# Designing a minibinder for an Ancylostoma ceylanicum SCP domain

The target is an SCP domain-containing protein from Ancylostoma ceylanicum.

Target sequence: MTKLSPEWKKMLWQKYDCELEAVAYQLARDGLSSMPERNALYGESPRKGRLNVKNVIQGWKHRLQLMSNEKKFGCIVLAGRKLFKVVCIFE

Starting binder: SEEFEVLMHNVDKKEAEKVLERARKKYKKELEEKIKNGMDPSEAMLEYRMKVLASFIDEMKKRTPVEIITEN

In silico complex, binder last:
Amino acid sequence: MTKLSPEWKKMLWQKYDCELEAVAYQLARDGLSSMPERNALYGESPRKGRLNVKNVIQGWKHRLQLMSNEKKFGCIVLAGRKLFKVVCIFE
Amino acid sequence: SEEFEVLMHNVDKKEAEKVLERARKKYKKELEEKIKNGMDPSEAMLEYRMKVLASFIDEMKKRTPVEIITEN
């Protein structure tokens, strides 16, 4: 196995960003109608049972596959009576 | 108006970066094995990134104090 190059350290979504988290938080509070569509991903999971984060992210696969330059991200997770809600913003 | 528990909020950046690094290490060998066994590297990398992201969110929501908010 050749040694992994520095590109691994430049992989997409390598850095957590608290400002992007704050934007996600505000979007979740305001309802997603004001969300910038390109860089924000939203998913729901039924409250019955545990939040299945893998399933939420699997639903984003096609959107994630198209990302090419986004190196940082921030996320929020909410639990209401009927739904878990997950919002992640990538930049 | 509906109340929500905020399960992941006010994440500490240093802690988040440690959790991210642990998640990357956790799945790195699996990624390398899939590529070695002939999986398309772009597909293997996408699966890896998705697993790292999921692991990160799962771990951070456990470490974040719950906050109650009201939907606007």

All structures and binding effects described here are computed, and none has been measured.

## The binder's ends and its second helix

The starting binder serves as the reference until a mutant improves on it. The first mutant combines K13T, T70Y and N72Q. Binder Lys13 grazes target Tyr16 and Cys18, while binder Thr70 and Asn72 hydrogen-bond through their backbones to target Arg29. The set is predicted to be neutral. The new Thr13 remains marginal and both tail positions let go of the target, suggesting that their hydrogen bonds contribute little.

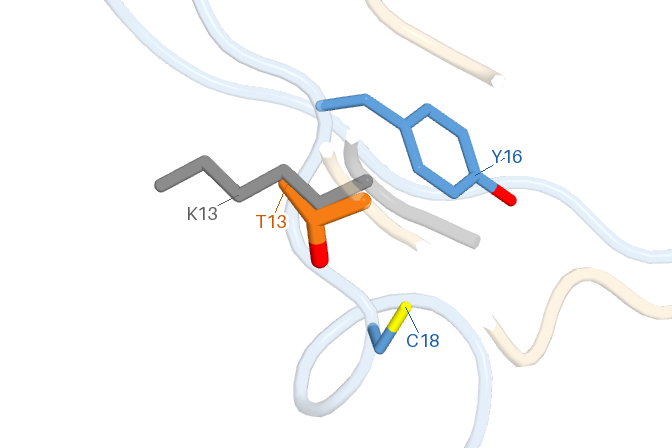
K13T, with the old side chain in gray, the new one in orange, and target Tyr16 and Cys18 in blue. Here and below, any dashes link polar atoms that lie close in one sampled model; the description keeps to bonds found in a majority of the models.

Next come E2Q, R49F and I57E. Binder Glu2 hydrogen-bonds to the backbone of target Arg81, binder Arg49 lies against target Leu12 and Trp13, and binder Ile57 against target Val53 and Cys75. The modelled interaction gets much weaker. In the binder, Phe49 keeps the same partners, Gln2 disengages, and Glu57 only brushes its nonpolar surroundings. The cost of taking a carboxylate out of water is a likely cause, though no mutation is isolated.

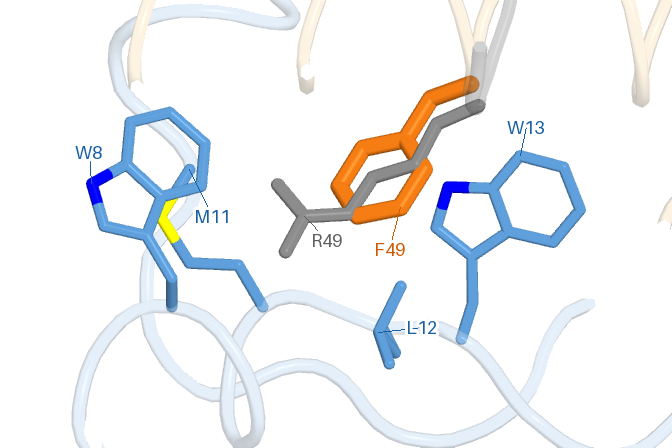
R49F beside target Trp8, Met11, Leu12 and Trp13.

E2D, L31D and I57K change two of the same positions along with binder Leu31, which rests on target Trp8. This mutant is predicted to bind far more weakly. Binder Asp2 hardly reaches target Arg81, binder Asp31 has no stable partner, and binder Lys57 retains only target Val53. The first strand also loses a salt bridge and a backbone hydrogen bond. Position 57 may tolerate neither charge, although Asp31 could share the blame.

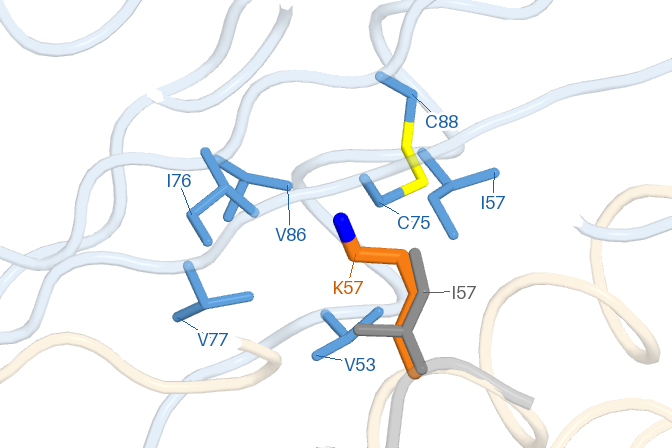
I57K among target Val53, Ile57, Cys75, Val77, Val86 and Cys88.

E2S, Y48I and N72R alter both hydrogen-bonding ends of the binder and its Tyr48, which contacts target Met11. The computed effect is neutral. Neither new end residue holds the target, and binder Ile48 just skims target Leu12. Binder Glu2 thus looks dispensable, which strengthens the suspicion that position 57 drives the two large losses.

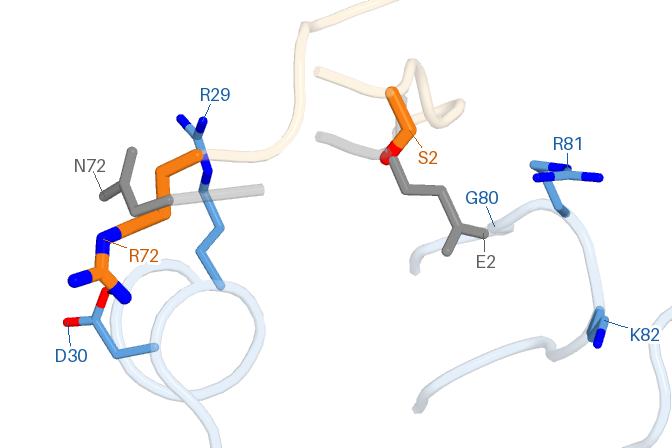
N72R and E2S, with target Arg29, Asp30, Gly80, Arg81 and Lys82.

## The paired strand and the helical face

M8I changes a binder strand residue that touches target Tyr16, Cys75 and Val77 and pairs with the backbone of Val77. The modelled interaction stays about as strong. Of these contacts, Ile8 keeps only the packing against Val77. A new salt bridge between binder Glu71 and target Lys85 might compensate, but the contacts do not clearly explain the tolerance.

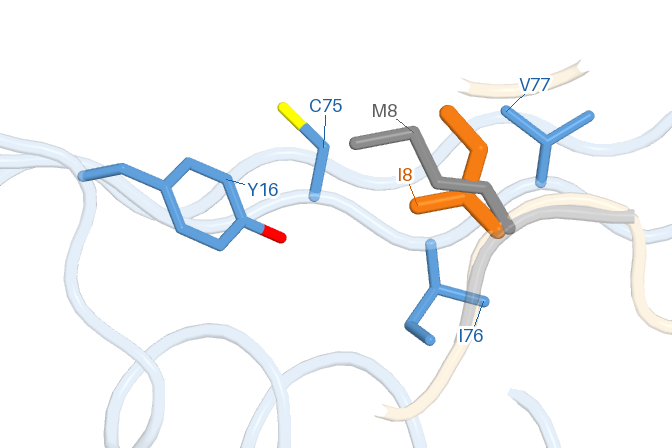
M8I next to target Tyr16, Cys75, Ile76 and Val77.

R24M lies in the binder's first helix, where Arg24 makes only glancing contact with target Gln14. The mutation is predicted to stabilize the complex, and this mutant becomes the reference. Met24 settles against target Trp8 and Leu12, while binder Glu17 and Arg49 gain hydrogen bonds to the target backbone. A flexible, uncharged side chain plausibly suits this nonpolar patch better than a guanidinium group does, at least in this background.

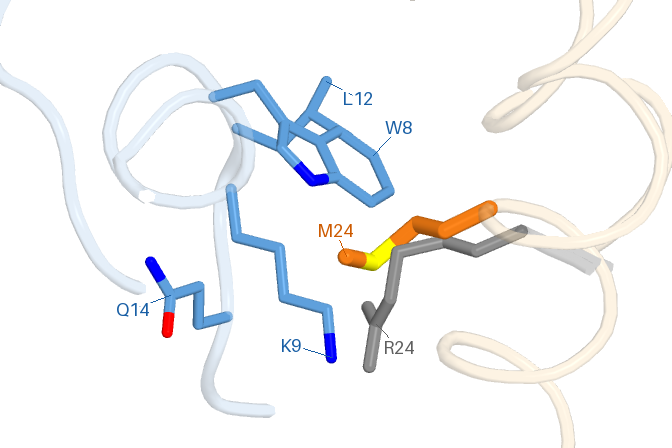
R24M with target Trp8, Lys9, Leu12 and Gln14.

V11N, L20Y and M50W are made together. Binder Val11 contacts target Tyr16 and Glu21, binder Leu20 meets target Gln14 and Phe73, and binder Met50 lies along target Ile57, Gln58 and Lys61. The combination is computed to be strongly unfavorable. Asn11 detaches, Tyr20 hydrogen-bonds to the backbone of target Trp13, and Trp50 trades target Ile57 for Lys54. The larger rings may fit poorly, or the loop may miss its valine; these effects cannot be separated.

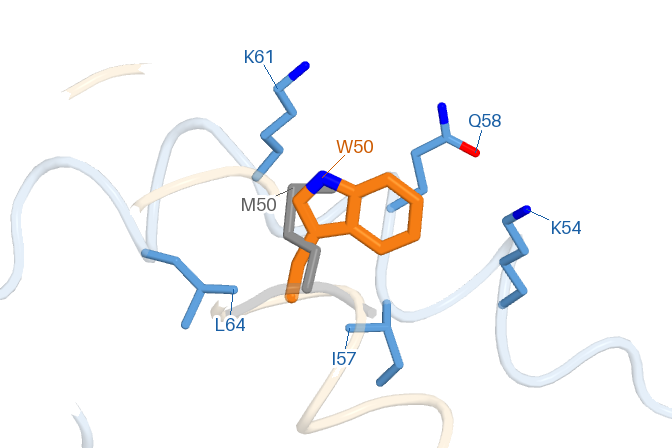
M50W alongside target Lys54, Ile57, Gln58, Lys61 and Leu64.

Consider H9G, K61M and I69V. Binder His9 touches target Ile76, binder Lys61 lies against target Leu51 and Val77, and binder Ile69 is at the fringe of target Tyr25 and Arg29. The mutant is predicted to bind more tightly, so all three mutations join R24M in the reference. Met61 keeps the lysine's partners, while Gly9 and Val69 make only faint contact. Removing a charge beside two nonpolar residues is a plausible explanation, but glycine could also relax the loop, and neither is tested alone.

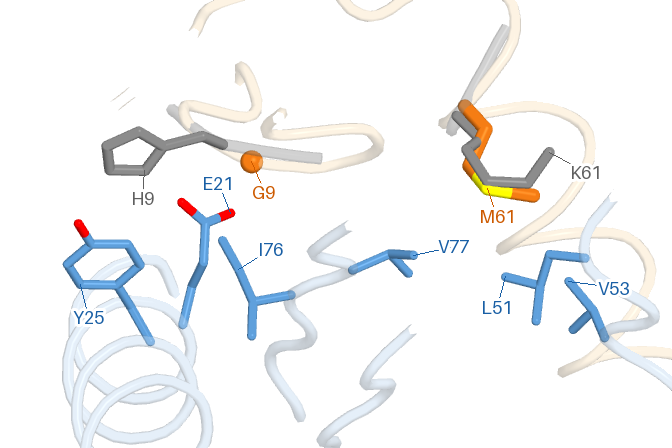
K61M and H9G, with target Glu21, Tyr25, Leu51, Val53, Ile76 and Val77.

M45I, F56L and I57L exchange hydrophobic residues along the second helix. Binder Met45 touches target Met11, binder Phe56 target Tyr16 and Phe73, and binder Ile57 target Val53. Together they are predicted to be deleterious. Each replacement keeps its partners and adds others, yet binder Glu5 loses its salt bridge to target Arg47, and binder Met8 its backbone bond to target Val77. Reshaping the helix surface may disturb the strand, so more contact need not mean a better fit.

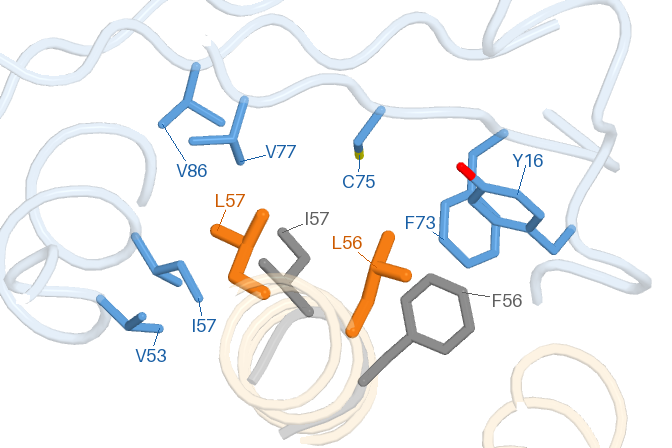
I57L and F56L among target Tyr16, Val53, Ile57, Phe73, Cys75 and Val86.

## The target's N-terminal segment and the interface rim

M24R restores the original arginine, accompanied by K28E and E71D. In the reference, binder Met24, Lys28 and Glu71 contact target Leu12, Trp8 and Arg29, respectively. Predicted binding hardly changes. Arg24 now lies on target Leu12 and hydrogen-bonds to the backbone of target Trp13, Glu28 grazes target Lys9, and Asp71 forms a salt bridge with target Arg29. Methionine's earlier advantage may depend on its neighbors, or the new polar contacts may offset its loss.

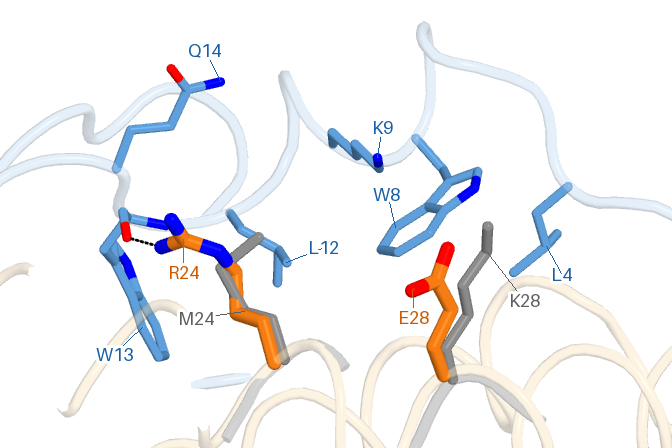
M24R and K28E near target Trp8, Lys9, Leu12 and Trp13.

S42A removes a hydroxyl from binder Ser42, which has no lasting contact with the target. The mutation is predicted to be neutral. Ala42 is equally uninvolved, which probably explains the result.

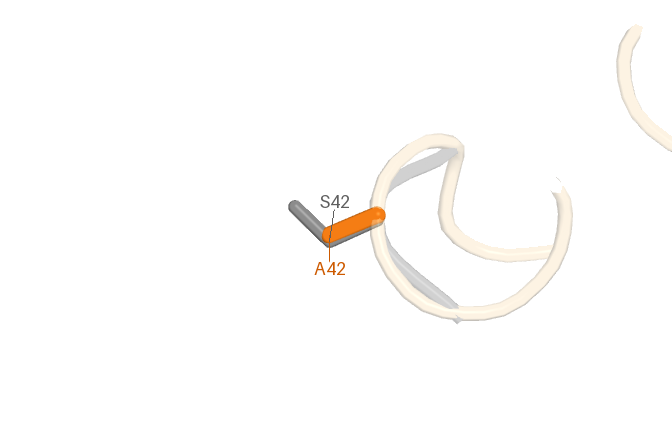
S42A, with no target residue near enough to show.

In the mutant E3R, L7K and A54N, the old binder residues differ in their involvement. Glu3 skims target Ala79 and Gly80, Leu7 covers target Val77, Ala79 and Phe84, and Ala54 meets target Lys54. The modelled interaction is essentially unchanged. Arg3 stays peripheral, and Asn54 adds target Val53 and Ile57. Lys7 loses Phe84 but preserves the other contacts and the backbone bond to Val77, so its aliphatic stem seems to stand in for leucine.

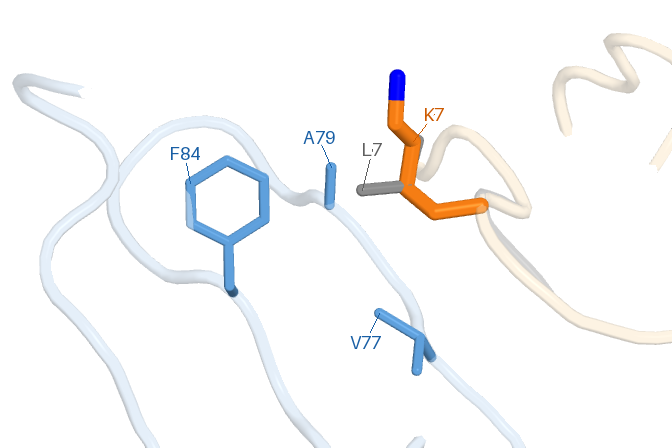
L7K beside target Val77, Ala79 and Phe84.

K13E reverses the charge of binder Lys13, which in this reference hydrogen-bonds to the backbone of target Tyr16. The change is computed to be neither favorable nor unfavorable. Glu13 contacts target Tyr16 and Cys18 and bonds to the latter's backbone, but it also approaches target Asp17. The added contact and the repulsion may cancel.

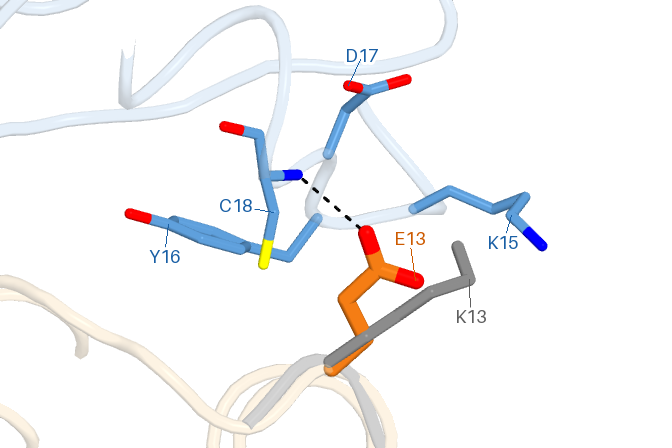
K13E with target Lys15, Tyr16, Asp17 and Cys18.

E43D shortens binder Glu43, a helix residue without a regular target partner. The predicted stability of the complex stays about the same. Asp43 keeps the charge and finds no partner either, so the interface presumably feels little difference.

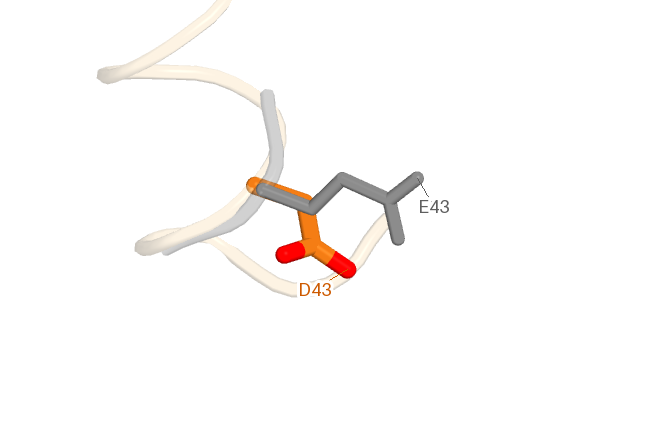
E43D, with no target residue within drawing range.

Y48R, I57L and E71D come as a set. Binder Tyr48 rests on target Trp8 and Leu12, binder Ile57 on target Val53, and binder Glu71 on target Arg29. Their joint effect is predicted to be neutral. Arg48 hydrogen-bonds to the backbone of target Lys9, Leu57 shifts to target Cys75 and Cys88, and Asp71 again forms its salt bridge. Leucine can apparently be accommodated at binder position 57, so the earlier loss with I57L may reflect M45I, F56L or the combination.

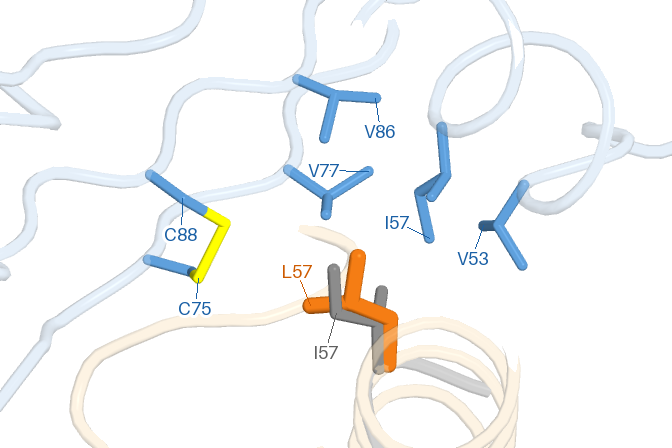
I57L among target Val53, Ile57, Cys75, Val77, Val86 and Cys88.

S55E puts a charge at binder Ser55, which does not consistently touch the target. The modelled interaction gets neither stronger nor weaker. Glu55 also stays clear and can probably remain hydrated, unlike a glutamate two positions further along the helix.

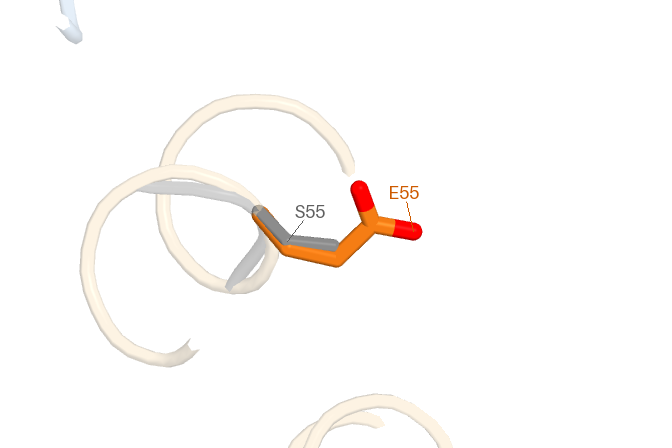
S55E, with no target residue close enough to appear.

## The first helix and the strand's salt bridge

K28A trims binder Lys28, which leans on target Trp8. This mutant is predicted to bind about as tightly as the reference. Ala28 loses the contact, and binder Met24 moves from target Leu12 to Met11 and Gln14. This region appears able to rearrange at little cost.

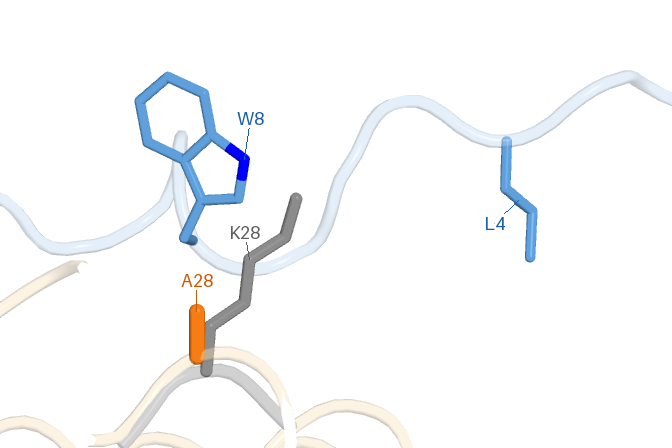
K28A near target Leu4 and Trp8.

A16H replaces binder Ala16, whose methyl group sits against target Tyr16. The mutation is predicted to destabilize the complex. His16 still touches the tyrosine, but binder Val11 loses its packing there and binder Lys13 its hydrogen bond. The bulkier ring probably holds these neighbors away from the target.

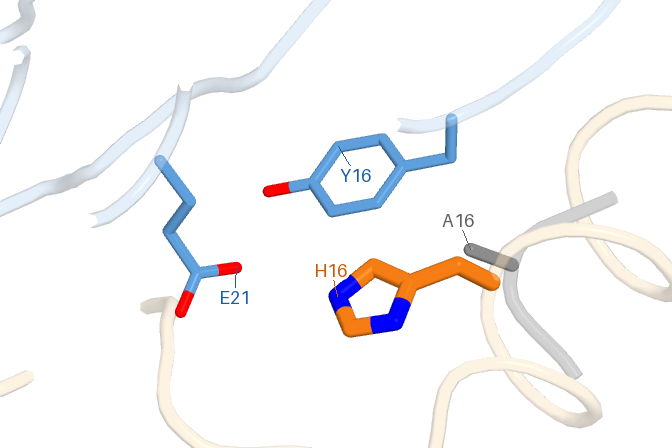
A16H beside target Tyr16 and Glu21.

E5D, E17D and D58A change three acidic binder residues. Glu5 forms a salt bridge with target Arg47 and a backbone bond with target Ala79, Glu17 touches target Lys15 and bonds to the backbone of target Tyr16, and Asp58 contacts target Val53. The computed effect is neutral. Both hydrogen bonds survive, while the salt bridge and these residues' packing disappear, suggesting that those side-chain contacts are not essential.

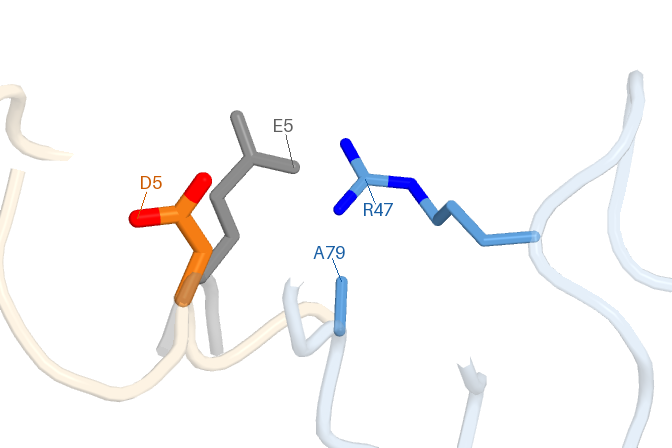
E5D with target Arg47 and Ala79.

## The whole interface

The best design overall carries H9G, R24M, K61M and I69V. It is predicted to bind more tightly than the starting binder, and its interface is modelled with confidence.

Final binder: SEEFEVLMGNVDKKEAEKVLERAMKKYKKELEEKIKNGMDPSEAMLEYRMKVLASFIDEMMKRTPVEIVTEN

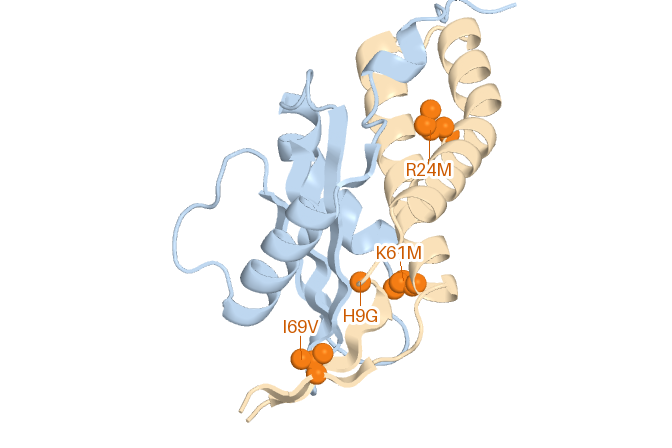
The final complex, with the target in pale blue, the binder in pale orange, and side chains that differ from the start as orange spheres.

The predictions favor a binder whose first strand pairs with the target's, using the backbones of binder residues 5, 7 and 8 against target Val77 and Ala79. Side chains there have some latitude: Asp5, Lys7 and Ile8 each appear in a neutral mutant.

The binder's second helix supplies a largely nonpolar face. Its Leu46, Met50, Leu53 and Phe56 cover a target surface that includes Tyr16, Ile57, Trp60, Leu64 and Phe73, although Leu46 and Leu53 are never varied. The predictions favor an aliphatic residue at binder position 57, beside target Val53, and methionine at 61 in company with Gly9 and Val69. On the first helix they favor small alanine over histidine at 16, and methionine at 24 near target Trp8 and Leu12, though arginine serves there in another combination.

The binder's termini and positions 13, 28, 42, 43 and 55 accept the substitutions tried, with no predicted gain. The changes to avoid are a charge at binder position 57, added bulk at 16, and the combinations V11N/L20Y/M50W and M45I/F56L/I57L, which reshape existing hydrophobic contacts and weaken the modelled interaction.